Designing a minibinder against a tetratricopeptide repeat protein

How do you cover a protein surface where greasy and charged groups sit side by side? That is the problem posed by this site on a tetratricopeptide repeat protein from Chloroflexota. Its helices display tryptophan, leucine and valine among acids, histidines and arginines, and a binder has to accommodate both kinds. Every structure here comes from a model, and every effect on binding is predicted from those structures rather than measured.

The target sequence, which may be one domain of the protein, is: MSTTKPKTGLREFTEFDVRVGQAWSQHVRKQDESAVREFQKLLEEWPDHIDANLGLALSQRALGQASRAADLFKKVITLIKAEMGKGVDDTSRFQMLLRLVEQHLVETEKLKA

Our starting minibinder, 85 residues long, is: GSEVEKVIEEIEREFREELEENESLGEMLKAVKQYRDGEISAREAFMKAFEYAIIFSYSSKKSERDQEAFDEIWEVVAEVFEEAQ

Predicted structure:
Amino acid sequence: MSTTKPKTGLREFTEFDVRVGQAWSQHVRKQDESAVREFQKLLEEWPDHIDANLGLALSQRALGQASRAADLFKKVITLIKAEMGKGVDDTSRFQMLLRLVEQHLVETEKLKA
Amino acid sequence: GSEVEKVIEEIEREFREELEENESLGEMLKAVKQYRDGEISAREAFMKAFEYAIIFSYSSKKSERDQEAFDEIWEVVAEVFEEAQ
Repeated sequence: MSTTKPKTGLREFTEFDVRVGQAWSQHVRKQDESAVREFQKLLEEWPDHIDANLGLALSQRALGQASRAADLFKKVITLIKAEMGKGVDDTSRFQMLLRLVEQHLVETEKLKA
Repeated sequence: GSEVEKVIEEIEREFREELEENESLGEMLKAVKQYRDGEISAREAFMKAFEYAIIFSYSSKKSERDQEAFDEIWEVVAEVFEEAQ
């Protein structure tokens, strides 16, 4: 999970959470133009939301926007490191996510050439 | 190996209804099975499973059983990713 979470996984849900999930669903269904628009709206409300920034990065790369995707991956890396610096209890998941996003950044930087 | 195969079979037996009714859980396990079958790389399987894990985490309707299935599947996903490093 991207933030502090209840231990059981049964947590209070907001309308924002539902919209994040819907935007990610658009991305996995290859509807990346729609996903970009939805992630951008979400990020107007919550600029540093990790999962929304990551979804936007992946959707932009899927649309061929390598430079935009690279900038977003760098932002996500910074955000993840900041969360890990707070002593989060989900350190292992954040470490795996960080490694994945760093790999995406390396690959995406090659596409900018 | 045969240990991952046994864990997959146990998950499918224990959580059949959850896997059929929750797309994210089904897709996460499917990614692991596709890696096992040589259809995709470990990195591809991890990324696919991770994307559906995000969708699962943002679902407003998940039972305690759904969460148990998720935890078991995620453990297998993490093992696949670490073994491929």

The binder lays its third helix across the site, with its fourth alongside. Each step modifies the best design so far, which we call the reference, and is compared with it. Substitutions are always in the binder.

We begin with E51→N/I55→F/E82→D, which is predicted to bind far worse. In the reference, binder E51 and I55 both rest on target W24 and V28, E51 hydrogen-bonds to target H27, and binder E82 pairs with target R99. The variant has no reliable binding pose. Shorter polar side chains may not reach their partners, and phenylalanine may be too bulky, but we cannot separate these effects.

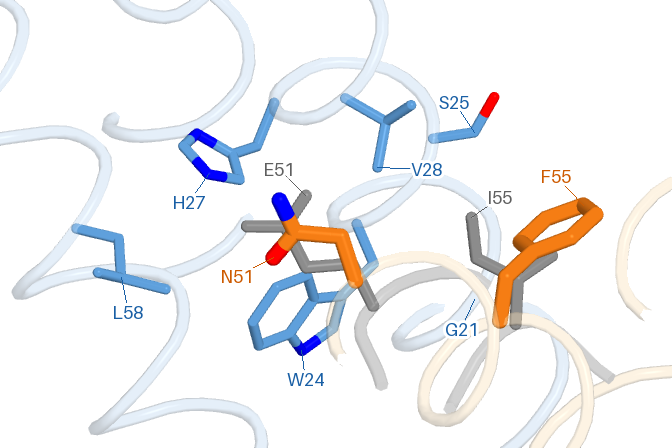
I55→F and E51→N near target W24, H27 and V28, with old side chains in gray, new ones in orange and target residues in blue. In every panel, a dashed line is a polar contact in that particular model; only those that persist from model to model count as bonds in the text.

Next comes E51→K/Y58→G/E64→D, and the calculation strongly disfavors it. Binder Y58 normally lies against target D17, V20 and G21, and both touches and hydrogen-bonds to H49 and D51. Glycine offers none of that, while lysine reverses the charge beside target H27. Binder E64 only grazes the target, so the other two are likelier reasons why the model cannot settle on a complex.

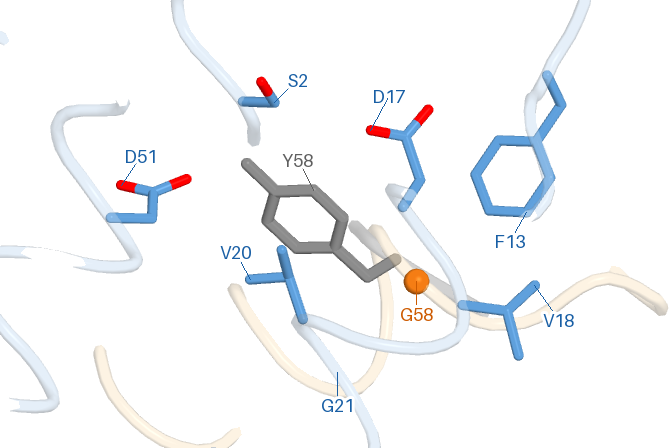
Y58→G among target D17, V20, G21 and D51.

With I54→W/S59→M/E64→I, the binder is again predicted to bind much worse. Its I54 sits against target W24, whereas S59 and E64 merely brush target F13 and L10. No dependable pose emerges, so we have no new contacts to inspect. One possibility is that there is too little room for a second indole beside the target's own.

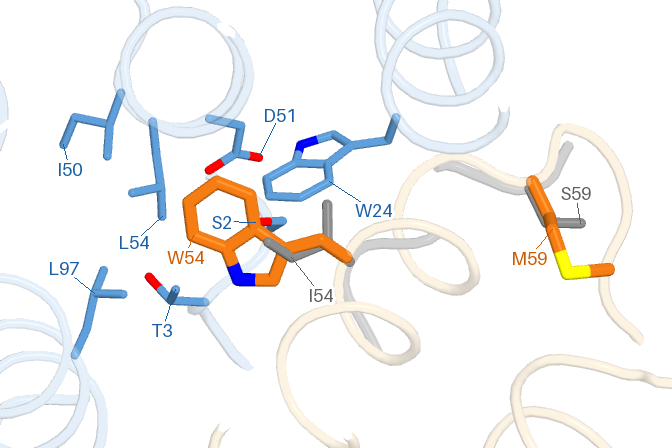
I54→W and S59→M with target W24, D51 and L54.

The single substitution M47→K is predicted to bind better. Methionine contacts target L58, L100 and H104. Lysine gives up L58, keeps the other two, and forms a salt bridge with target E107, while binder E51 loses touch with target V28. We can infer that this spot, where the leucines meet polar residues, suits a polar side chain, though that does not establish how much the salt bridge itself contributes. K47 enters the reference.

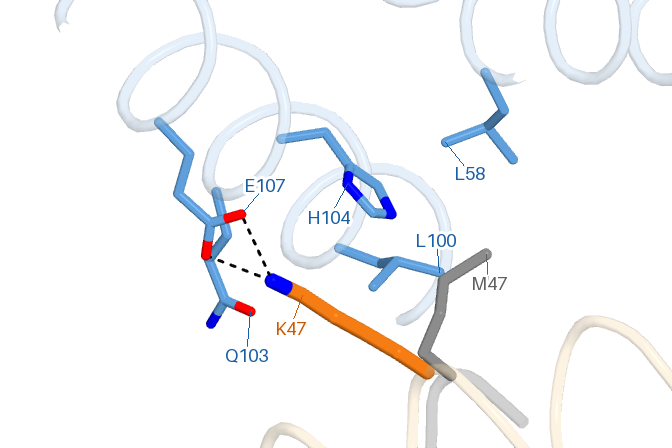
M47→K beside target L100, H104 and E107.

F50→A/S59→D/S60→E leaves predicted binding about where it is. Binder F50 touches target L97 and L100, and alanine retains only L100. The two new acids in the loop meet target F13 much as the serines do. Elsewhere, binder I54 picks up target D51, while Y58 loses target H49 and Q85 loses target R99. The ring at 50 seems dispensable in this combination, but we keep the existing reference.

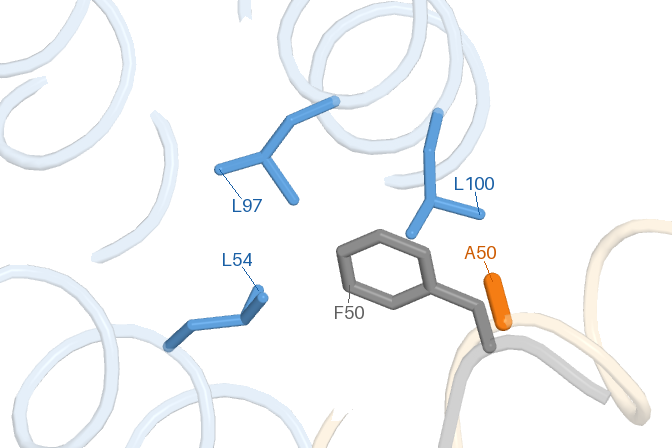
F50→A facing target L54, L97 and L100.

The calculation comes down heavily against E51→L/Y58→T/F81→I. The binder adopts a different pose altogether. Position 51 moves from target W24 to M96, position 58 leaves the patch around target G21 for H104, and position 81 abandons target M96 and R99 for T14 and V18. These new contacts belong to another arrangement, which suggests that the original side chains, together, help hold the binder in register.

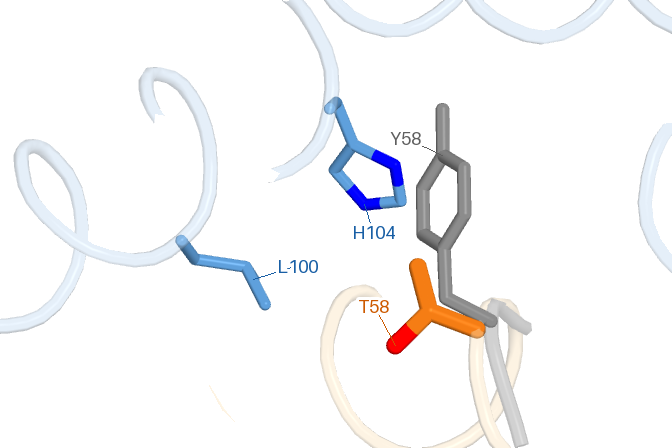
Y58→T near target L100 and H104, with the old binder superimposed on the new pose.

Now take A31→L/I54→Q/K61→D, which the calculation favors. Glutamine at 54 preserves the contact with target W24 and adds a hydrogen bond to target D51, plausibly satisfying an acid that isoleucine cannot. Binder F50 gains target L54, I55 gains S25, and E51 regains its hydrogen bond to H27, although Q85 slips off R99. Positions 31 and 61 make no lasting target contact before or after, but could act through the fold, so the credit belongs to the set. All three are carried forward.

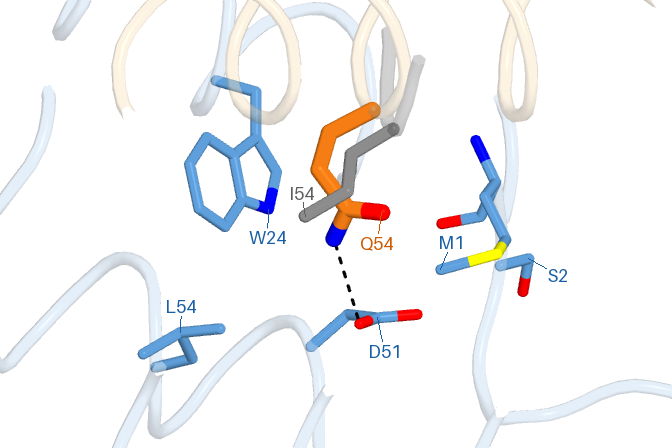
I54→Q with target W24 and D51.

R43→H/Y58→S/W74→V is predicted to bind far worse. In this reference, binder R43 only skims target Q103 and E107, and W74 only skims M96. Y58 is the one with extensive contacts, and serine keeps a hydroxyl but lacks the ring that carries it out to target D51. That loss is the natural suspect, though the variant gives no trustworthy pose in which to check it.

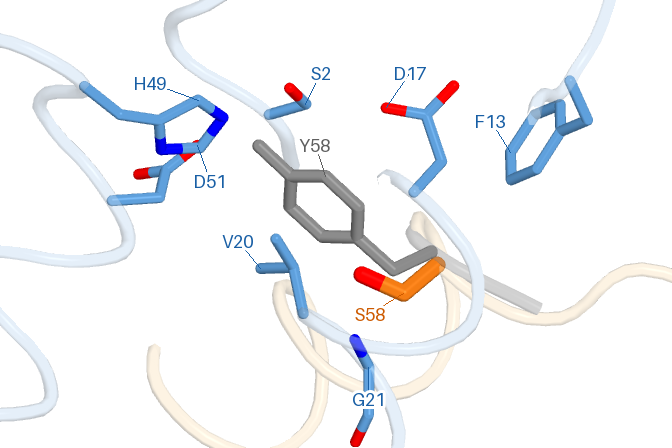
Y58→S near target D17, G21 and D51, with the variant overlaid on the earlier design's pose.

Predicted binding also falls sharply with F50→I/A53→I/Q54→R, and the model finds no convincing placement. Binder F50 lies on target L54, L97 and L100, A53 has no regular target partner, and Q54 touches W24 and bonds to D51. Arginine might look ideal for an aspartate, but it may be too long here, and two added branched side chains could crowd the helix.

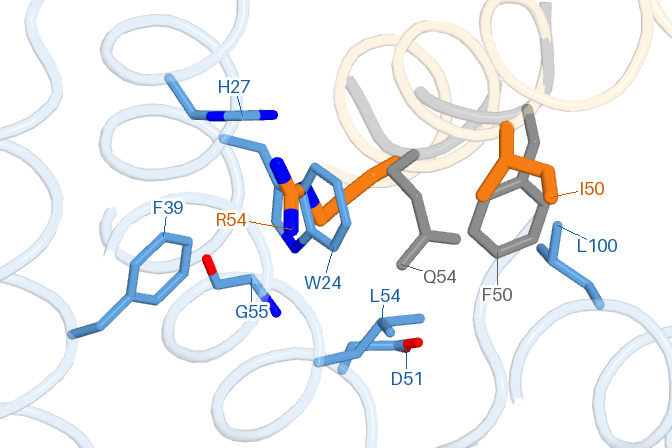
F50→I and Q54→R near target W24, D51, L54 and L100, with the variant overlaid on the earlier design's pose.

Q54→T/S60→A/F81→K is strongly disfavored by the calculation. Threonine still touches target W24 but makes no hydrogen bond to D51, and alanine at 60 stays on target F13. At 81, a ring resting on target M96 and R99 gives way to a positive charge close to that arginine, which probably repels it. The pose shifts, and binder F50 loses target L54 while E51 loses its bond to H27.

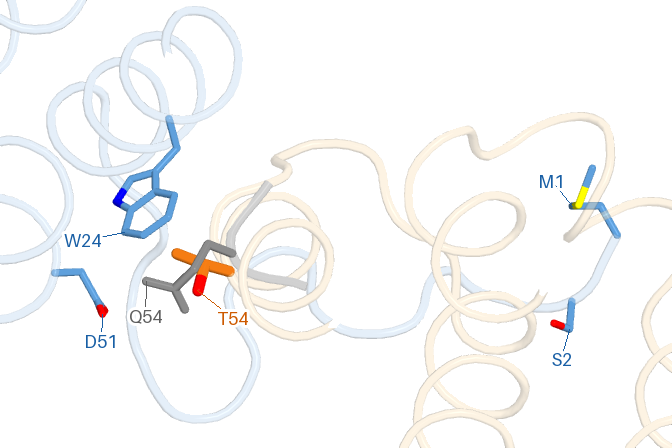
Q54→T beside target W24 and D51.

On its own, I55→Q is predicted to bind much worse. Isoleucine nestles against target W24, S25 and V28. Glutamine holds no persistent contact, and the binder ends up in a different pose. Compare this with the neighboring position, 54, where the same exchange finds an acid to bond with. Position 55 faces a largely nonpolar patch and appears to need a hydrophobic side chain.

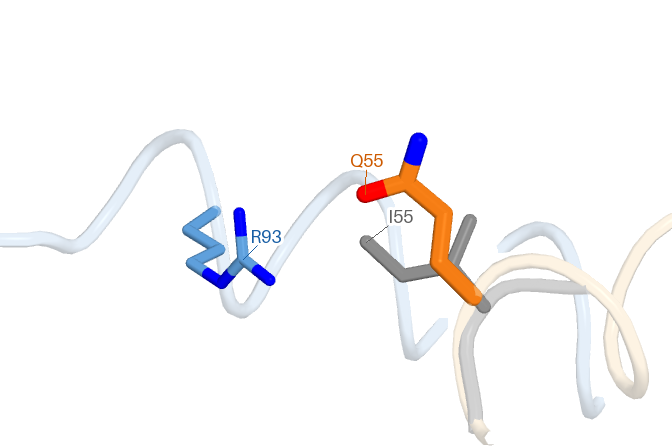
I55→Q with target R93, the old binder being superimposed on the new pose.

For K47→V/K48→E/E82→A, the prediction is worse binding. Valine at 47 keeps target H104 but loses L100 and the salt bridge to E107. Glutamate at 48 removes a positive charge near target K30 without forming a stable pair, and alanine at 82 gives up a faint contact with target R99. Any relief from repulsion seems too small to offset the losses.

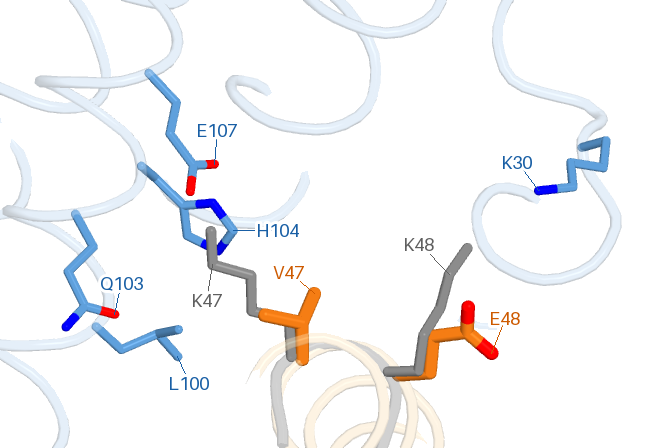
K47→V and K48→E near target K30, L100, H104 and E107.

K47→E/Y52→H/Y58→I is predicted to bind far worse, and yields no credible pose. It puts an acid where lysine pairs with target E107, shrinks the ring lying on target V28, and removes the tyrosine that bonds to target D51. Any of these could matter. Notice, though, that a hydrophobic replacement at 58 now joins glycine, threonine and serine in a badly disfavored variant.

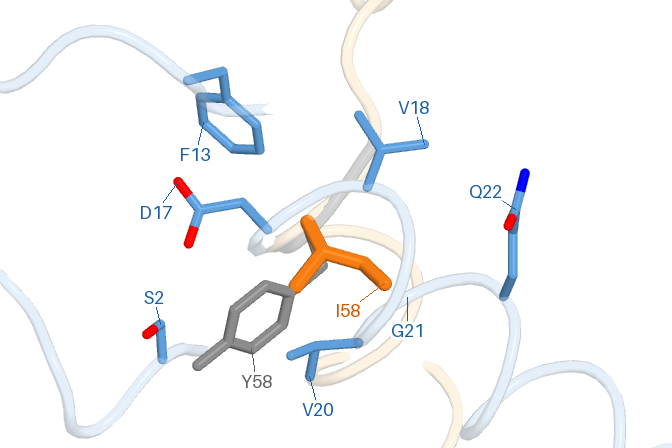
Y58→I near target D17, V20 and G21, with the variant overlaid on the earlier design's pose.

We turn to I55→V/V77→A/F81→W, which is predicted to bind better. Valine at 55 keeps target W24 and V28, releasing only S25. Tryptophan at 81 holds target M96 and R99 and extends to L100. Position 77 stays out of steady contact, though alanine might make room for the larger ring. Binder E51 gains target L58 and Q85 hydrogen-bonds to Q103, while Y58 loses H49. Broader aromatic coverage is a reasonable explanation, but no substitution is tested alone. All three join the reference.

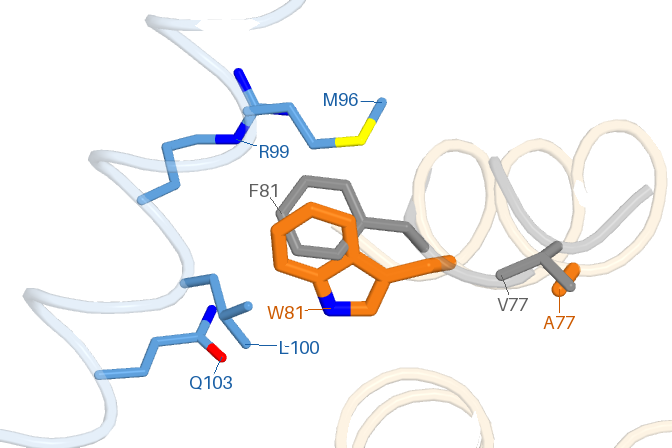
F81→W and V77→A near target M96, R99 and L100.

The calculation disfavors E51→M. Glutamate lies against target W24 and L58 and hydrogen-bonds to H27, whereas methionine only grazes W24, H27 and V28. Binder V55 also loses target V28, and W81 trades M96 and R99 for Q103. Added contacts from binder Y58 and A78 evidently do not compensate. Despite its greasy neighbors, position 51 seems to benefit from a polar tip that can engage the histidine.

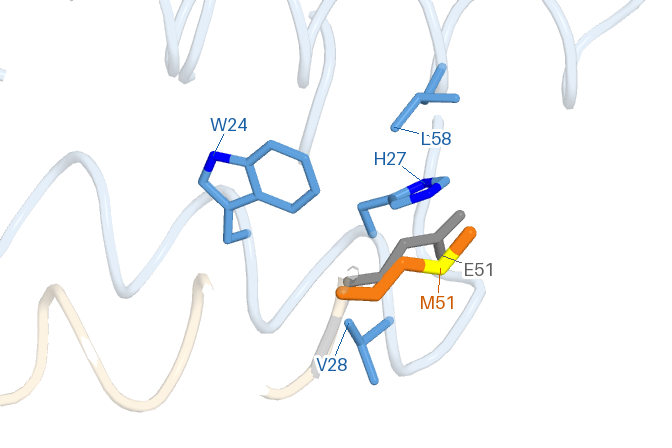
E51→M among target W24, H27, V28 and L58.

With K47→N, predicted binding is essentially unchanged. Asparagine only brushes target L100 and H104 and forms no salt bridge with E107. Meanwhile, binder E51 settles against target H27, and K48 sits near the like-charged target K30. The contacts do not explain the tie, but it suggests that polarity at 47 matters more than that particular ion pair. Lysine stays in the reference.

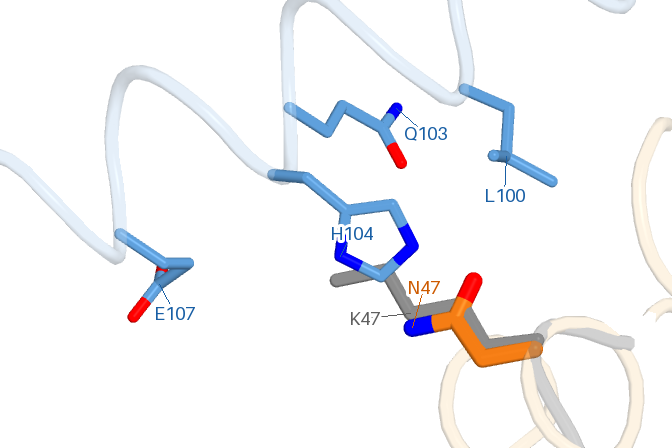
K47→N beside target L100, H104 and E107.

The best design overall therefore carries A31→L/M47→K/I54→Q/I55→V/K61→D/V77→A/F81→W. It is predicted to bind far better than the starting design, and its interface is modelled with confidence.

Its sequence is: GSEVEKVIEEIEREFREELEENESLGEMLKLVKQYRDGEISAREAFKKAFEYAQVFSYSSDKSERDQEAFDEIWEVAAEVWEEAQ

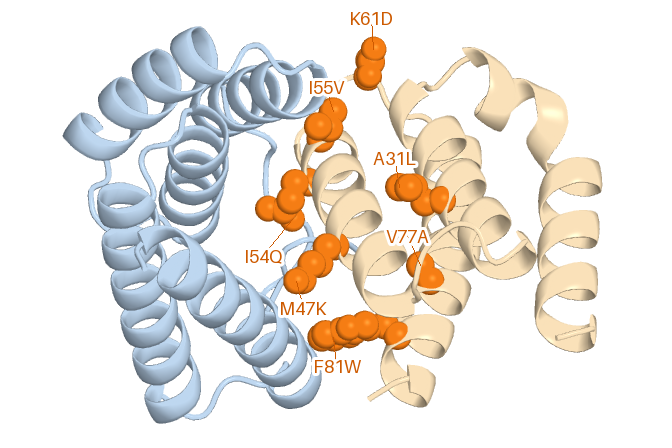
The whole final complex, with the target in pale blue, the binder in pale orange, and side chains that differ from the start as orange spheres.

So what do the predictions favor against this target? Around target W24, they favor three neighboring binder side chains with distinct jobs: glutamate at 51 to hydrogen-bond to H27, glutamine at 54 to bond to D51, and a branched hydrophobe, valine or isoleucine, at 55 against V28. They also favor tyrosine at 58, lying over target D17, V20 and G21 and bonding to D51. Every variant lacking it fares far worse, although each carries other substitutions too.

On the target's M96 and L100 side, the favored design places binder F46, F50 and W81 on the nonpolar surface, with the ring at 50 apparently negotiable. Position 47 prefers a polar residue, lysine or asparagine, to methionine. Binder E23 and E82 pair with target R29 and R99 at the edges.

The clearest things to avoid are glutamine at 55 and methionine at 51, each disfavored on its own. With less certainty, the predictions also argue against losing the tyrosine at 58, putting a very large side chain at 54, or bringing a like charge up to target R99 or E107.